Client: The target is haloacid dehalogenase type II from Sulfobacillus harzensis, perhaps one domain of it: MNMSVSEAAMDRLMGAWNRPVPFPDAKPALQKLKGFSRVILSNGDEAMLSEGVAHSGLSPWLEDVLSVEPARHYKPHPQAYRQVLARYGVPRGEVWFVSSNGWDAAGASSFGFRSIWVNRRSQVRERLVAEPRKEVSNLVEAAEVIRAGV
The starting binder is a nanobody, numbered, like the target, sequentially along the chain: QVQLVESGGGLVQAGGSLRLSCAASRRTLGIVAMAWFRQAPGKEREFVAKIKIGLGETTYGDSVKGRFTISRDNAEYLVYLQMDSLKPEDTAVYYCAARGLGRIGDGVEAYAYWGQGTQVTVSS

Consultant: Every structure and every binding effect discussed here is a computer prediction; none is a laboratory measurement.

Client: How would Val32Ser + Leu55Glu + Gly102Ile, one change in each CDR, alter the binder's engagement with the target?

Consultant: It weakens engagement severely, by prediction, so the starting design remains the best design so far. There, binder Val32 packs against target Asp64, Leu55 sits among target Val53, Leu62, Glu63, Asp64 and Val65, and Gly102 makes a backbone hydrogen bond to target Ser37. With the changes, the model finds no reliable placement. A likely contributor is Leu55Glu, which puts a negative charge beside Glu63 and Asp64, but the three changes can't be separated.

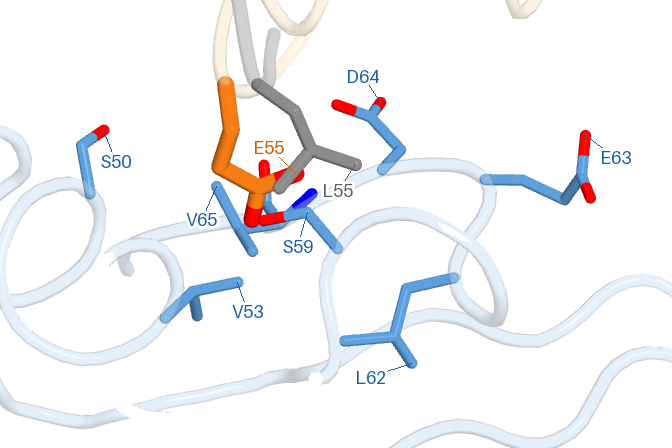
Leu55Glu laid onto the earlier pose, old side chain gray and new one orange, with target residues including Val53, Leu62, Glu63 and Asp64 in blue. Each close-up shows one of several predicted models, with close polar atoms joined by dashes; only those that persist from model to model count as bonds in the text.

Client: Does Gly54Glu + Leu55Tyr + Leu101Phe, two changes in CDR2 and one in CDR3, reduce how well the binder holds onto the target?

Consultant: Yes, the predicted hold drops sharply, and the design is not kept. Before the change, Gly54 only grazes target Ser50, Asp64 and Val65, Leu55 fills its mostly greasy patch, and Leu101 packs on target Ser37, Glu63 and Tyr88. Afterwards no dependable pose emerges. Two larger aromatic rings and an extra acid near Asp64 may all fit poorly, though the blame can't be divided.

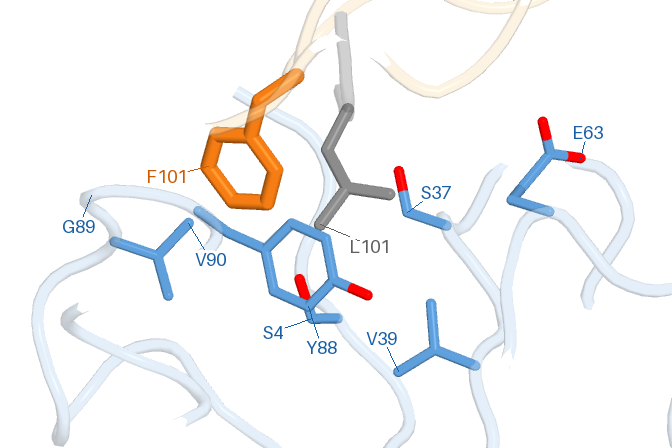
Leu101Phe laid onto the earlier pose, near target Ser37, Val39, Glu63 and Tyr88.

Client: If the binder carried Lys52Arg in CDR2, would its binding to the target get stronger?

Consultant: No, predicted binding stays about the same, so the best design so far doesn't change. The side chain of Lys52 hydrogen-bonds to the backbone of target Ser59 and Leu62, and Arg52 does the same. Neighboring Leu55 gives up some packing, while Gly54 and Glu57 gain hydrogen bonds to Asp64 and Ser59. Both side chains are long, positive and able to hydrogen-bond, which probably explains the tie.

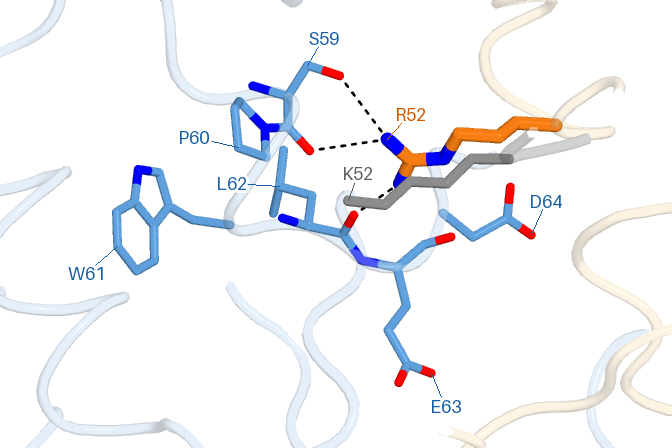
Lys52Arg beside target Ser59, Pro60 and Leu62.

Client: Lys52Ile + Arg99Leu + Ile104Arg, one change in CDR2 and two in CDR3. Worth it?

Consultant: Probably not; binding is predicted to fall steeply, and the design is dropped. Lys52 loses its hydrogen-bonding group, and Arg99 loses the charge that forms a salt bridge with target Glu63. Ile104, which lightly touches target Lys34 and Phe36, becomes an arginine close to that lysine. The interface no longer resolves. Lost polar partners are a plausible reason, but no single change can be singled out.

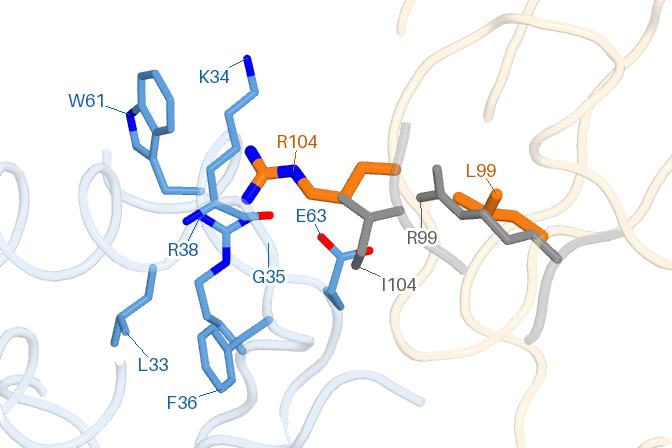
Ile104Arg and Arg99Leu laid onto the earlier pose, near target Lys34, Phe36 and Glu63.

Client: How would Leu101Asn, a single change in CDR3, affect engagement?

Consultant: It weakens predicted engagement by a wide margin, and the best design so far stands. Leu101 packs on target Ser37, Glu63 and Tyr88; with Asn101 the model can't place the binder with any confidence. This change acts alone, so the loss belongs to it. Asparagine is polar and probably can't replace leucine's greasy contact.

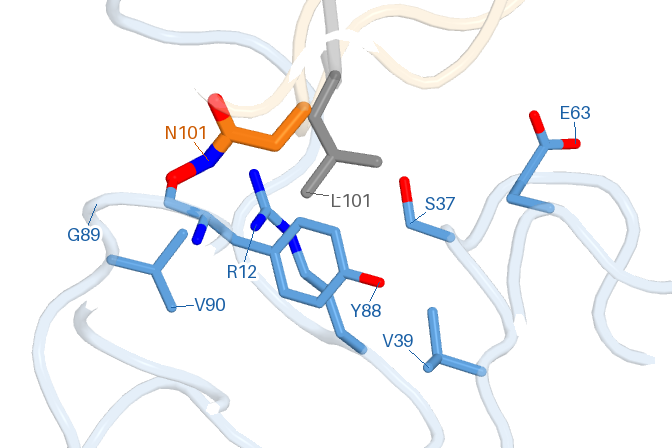
Leu101Asn near target Ser37, Val39, Glu63 and Tyr88.

Client: Does Leu55Pro in CDR2 reduce the hold on the target?

Consultant: Yes, the hold is predicted to be much reduced, so Leu55 stays. It covers target Val53, Leu62, Glu63, Asp64 and Val65, and with proline there no trustworthy pose remains. Again a single change is responsible. Proline is smaller and more rigid, so it likely fills the patch less well and may disturb the loop.

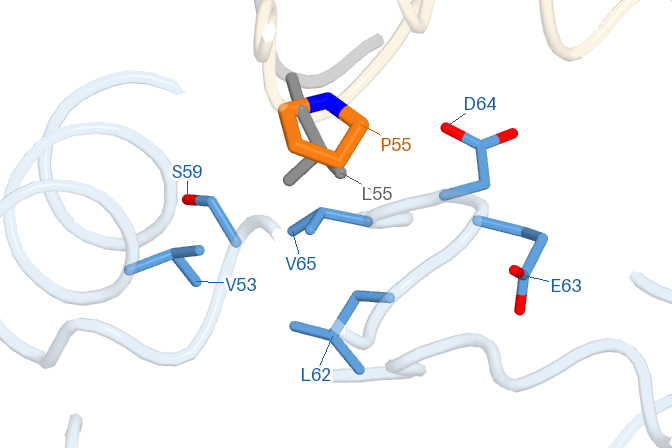
Leu55Pro near target Val53, Leu62, Glu63, Asp64 and Val65.

Client: If the binder carried Leu29Ser + Gly100Asn + Ala110Gly, the first in CDR1 and the others in CDR3, would binding get stronger?

Consultant: Yes, it is predicted to get stronger, and this becomes the best design so far, with all three changes carried forward. The contacts don't say why. Position 29 brushes target Arg87 before and after, and positions 100 and 110 have no steady target contact either way. The gain belongs to the set, not to any one member.

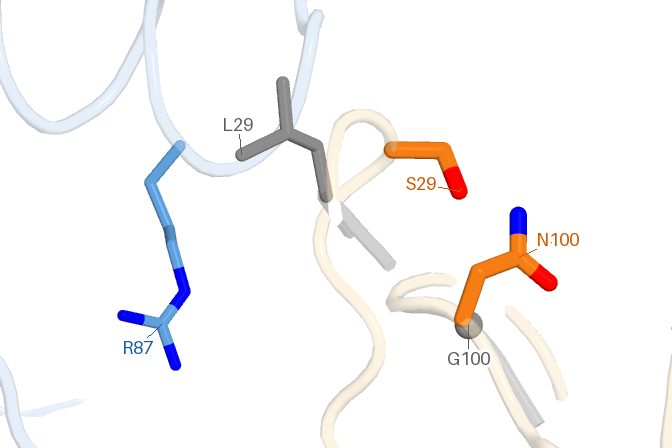
Leu29Ser and Gly100Asn, with target Arg87.

Client: On that new background, Val32Gln + Leu55Phe + Leu101Gln. Worth it?

Consultant: Probably not; a large fall in binding is predicted, and the design is rejected. Val32 packs on target Asp64, Leu55 on its usual patch, and Leu101 now reaches target Val39 as well as Ser37, Glu63 and Tyr88. None of these contacts can be traced reliably after the changes. Two greasy side chains become polar and a third becomes a bulky ring, which may cost packing at all three places at once.

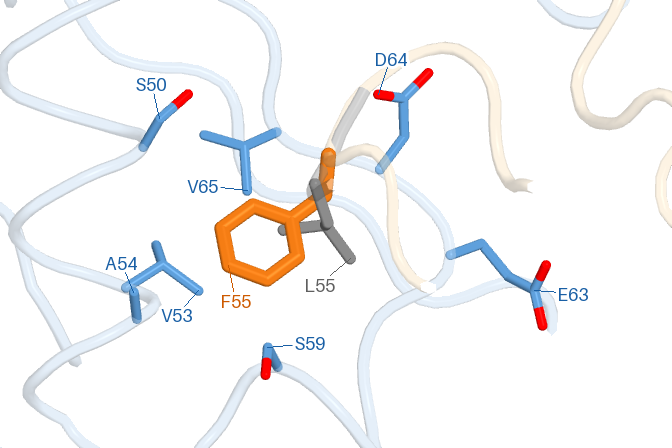
Leu55Phe near target Val53, Ser59, Glu63, Asp64 and Val65.

Client: How would Leu101Arg in CDR3 change engagement?

Consultant: It weakens it greatly, according to the prediction, and Leu101 is retained. Its packing on Ser37, Val39, Glu63 and Tyr88 gives way to an unresolved interface. Target Glu63 might seem to invite a positive charge, yet arginine fares badly here. Perhaps it is too long and too polar for a spot that leucine fills.

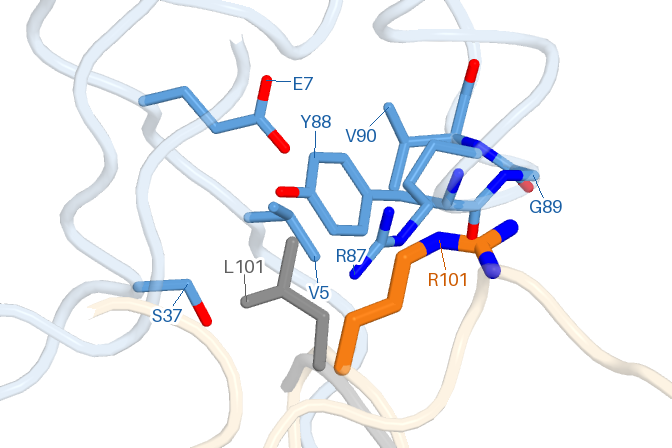
Leu101Arg laid onto the earlier pose, near target Ser37, Arg87 and Tyr88.

Client: Does Arg27Gln + Gly30Phe + Lys52His, two changes in CDR1 and one in CDR2, loosen the hold?

Consultant: Yes, the predicted hold loosens drastically, and nothing is carried forward. Arg27 has no steady contact to lose. Gly30 shares a backbone-to-backbone hydrogen bond with target Arg87, and Lys52 bonds through its side chain to the backbone of target Ser59, Pro60 and Leu62. The changed binder has no settled pose. Histidine is shorter than lysine and may not reach, but bulky Phe30 could matter just as much.

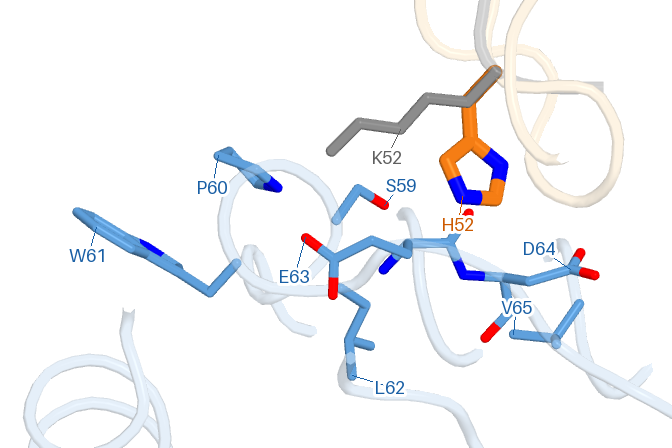
Lys52His laid onto the earlier pose, near target Ser59, Pro60 and Leu62.

Client: If the binder carried Gly30Arg + Gly54Lys + Ile104Leu, one change in each CDR, would binding get stronger?

Consultant: No, it is predicted to stay about the same, so the best design so far is kept. Lys54 gains a salt bridge with target Glu46 and a backbone hydrogen bond to Ser50, where Gly54 made only slight contact. Meanwhile Arg30 lacks glycine's backbone bond to Arg87, and Leu104 touches target Gly35 more lightly than Ile104. Gains and losses may cancel.

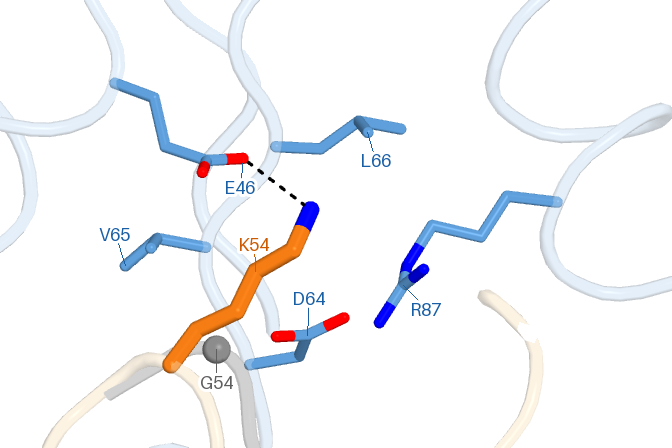
Gly54Lys near target Glu46, Asp64 and Arg87.

Client: Gly54Arg in CDR2, by itself. Worth it?

Consultant: Probably, yes. A gain in binding is predicted, and Arg54 joins the best design so far. Where glycine barely meets the target, arginine packs on target Glu46, Asp64 and Arg87, forms a salt bridge with Asp64, and adds a backbone hydrogen bond to Ser50. The costs are Gly30's bond to Arg87 and a positive charge close to that same arginine. The attraction to nearby acids probably outweighs them.

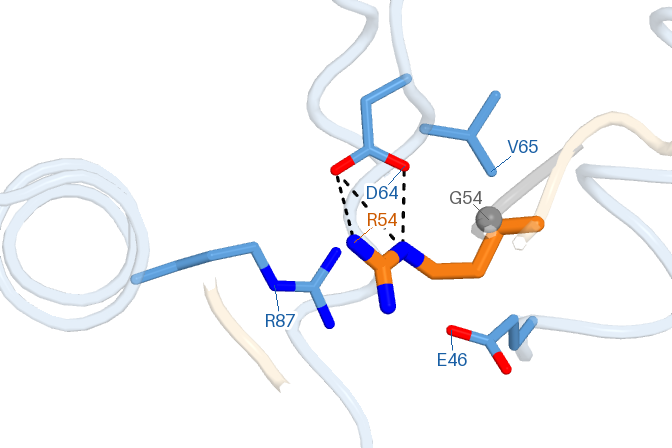
Gly54Arg near target Glu46, Asp64, Val65 and Arg87.

Client: With Arg54 in place, how would Leu55Ile + Glu57Ser + Ile104Asp, two changes in CDR2 and one in CDR3, affect engagement?

Consultant: It weakens predicted engagement plainly, though the pose survives; the design is not adopted. Ile55 keeps Leu62, Glu63 and Asp64 but loses Val53 and Val65. Ser57 hardly contacts Ser59, whereas Glu57 packs on Ser59 and Pro60. Asp104 gives up Ile104's packing on Gly35 and sits near Glu63, a like charge. Thinner packing and that repulsion may both contribute, in unknown shares.

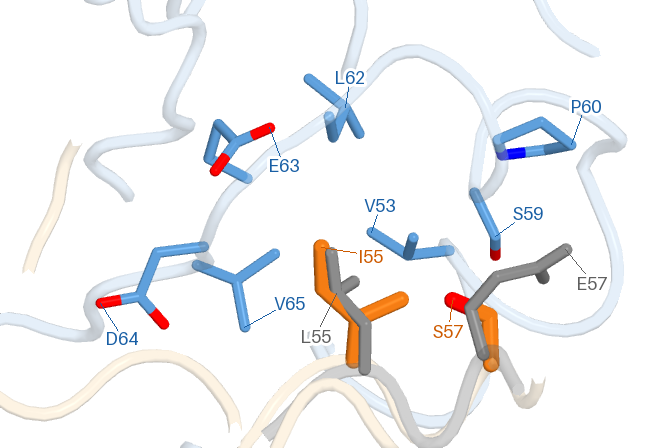
Leu55Ile and Glu57Ser near target Val53, Ser59, Pro60 and Leu62.

Client: Does Ser29Asp + Gly30Pro + Leu55Met, two changes in CDR1 and one in CDR2, reduce the hold?

Consultant: Yes, a large reduction is predicted, so the best design so far stays put. Yet Met55 keeps all of Leu55's contacts and adds Ser59. Asp29 packs on target Arg87 but loses Ser29's backbone hydrogen bond to it, position 30 still only grazes the target, and Arg54 no longer packs on Glu46. These modest shifts don't explain so large a drop.

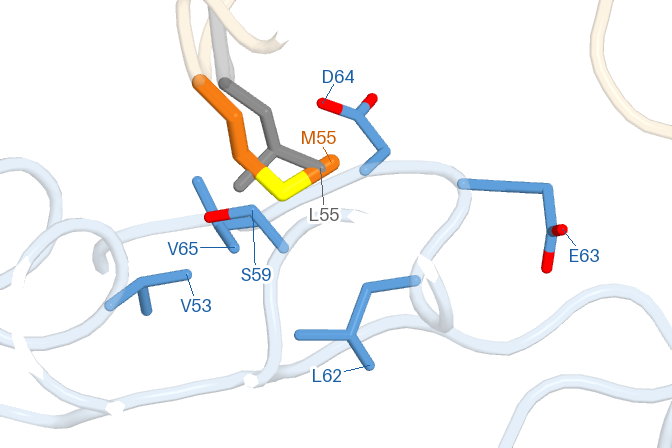
Leu55Met near target Val53, Ser59, Leu62, Glu63 and Asp64.

Client: If the binder carried Leu101Tyr in CDR3, would binding get stronger?

Consultant: No, it is predicted to weaken a great deal, and Leu101 remains. Tyr101 still packs on Ser37 and Tyr88, adds target Met3 and Val90, and hydrogen-bonds to the backbone of Ser37. It loses Val39 and Glu63. The bigger, more polar ring seems to shift the contact instead of improving it, though the contacts alone don't account for the size of the loss.

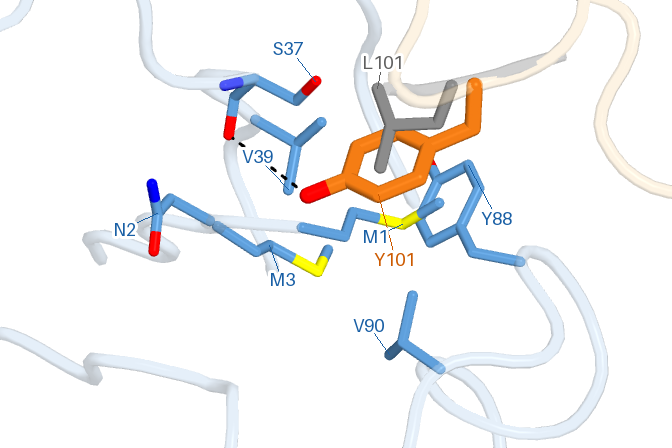
Leu101Tyr near target Met3, Ser37, Val39, Tyr88 and Val90.

Client: Val32Ala + Leu55Gln + Leu101Val, one change in each CDR. Worth it?

Consultant: Probably not; binding is predicted to fall heavily, and the design is discarded. The packing of Val32 on Asp64, of Leu55 on its patch and of Leu101 on Ser37, Val39, Glu63 and Tyr88 all becomes untraceable. Two side chains shrink and one turns polar, so lost greasy surface is a reasonable guess, without a verdict on any one change.

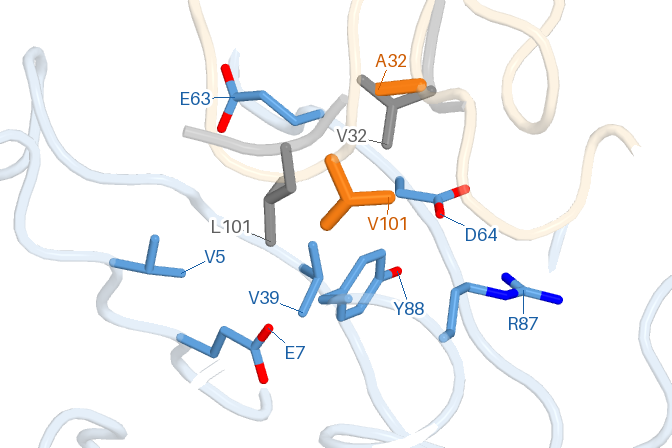
Leu101Val and Val32Ala laid onto the earlier pose, near target Val39, Glu63, Asp64 and Tyr88.

Client: How would Lys52Leu in CDR2 change engagement?

Consultant: It weakens engagement strongly, again by prediction, and Lys52 is kept. Leu52 merely skims Ser59, Leu62 and Glu63, without the side-chain hydrogen bonds to the backbone of Ser59, Pro60 and Leu62. New bonds from Ser29 and Gly30 to Arg87, and an Arg54 salt bridge with Glu46, don't make up for it. Leucine can't hydrogen-bond through its side chain, which is probably the main problem.

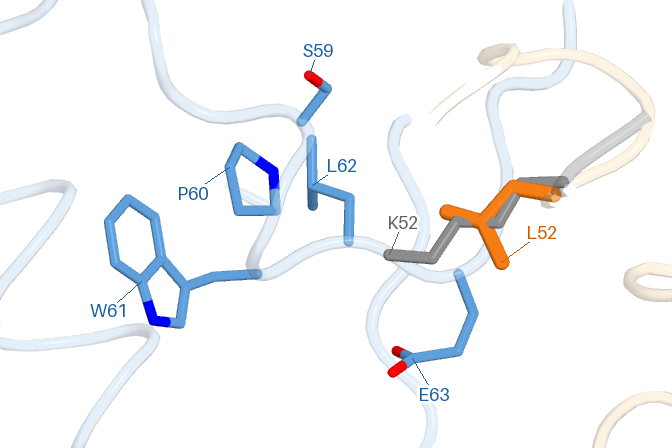
Lys52Leu near target Ser59, Pro60, Leu62 and Glu63.

Client: Which design ends up best?

Consultant: The one carrying Leu29Ser + Gly100Asn + Ala110Gly + Gly54Arg, predicted to bind far better than the start: QVQLVESGGGLVQAGGSLRLSCAASRRTSGIVAMAWFRQAPGKEREFVAKIKIRLGETTYGDSVKGRFTISRDNAEYLVYLQMDSLKPEDTAVYYCAARNLGRIGDGVEGYAYWGQGTQVTVSS

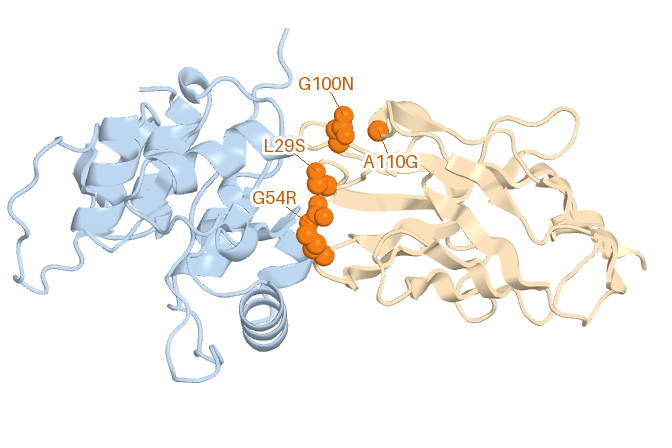
The whole final complex, target pale blue and binder pale orange, with the side chains that differ from the start as orange spheres.

Client: So what does this target want from a binder?

Consultant: The predictions favor a greasy center ringed by well-placed polar groups. At 101, they favor leucine against Ser37, Val39, Glu63 and Tyr88: asparagine, arginine and tyrosine each fail alone, and phenylalanine, glutamine and valine fail in company. At 55, leucine suits the patch from Val53 to Val65; proline fails alone, while the other replacements were only seen alongside other changes. Val32, against Asp64, also looks worth keeping, on similarly mixed evidence.

At 52, they favor a long, positive side chain that hydrogen-bonds to the backbone around Ser59 and Leu62. Lysine and arginine serve equally; leucine does not. At 54, arginine pays off near Glu46 and Asp64. Arg99 pairs with Glu63, though its loss was only seen in a mixture. Added acids near Glu63 and Asp64 are best avoided, a caution that rests on combined changes. The gain from positions 29, 100 and 110 is best treated as a package without a known cause.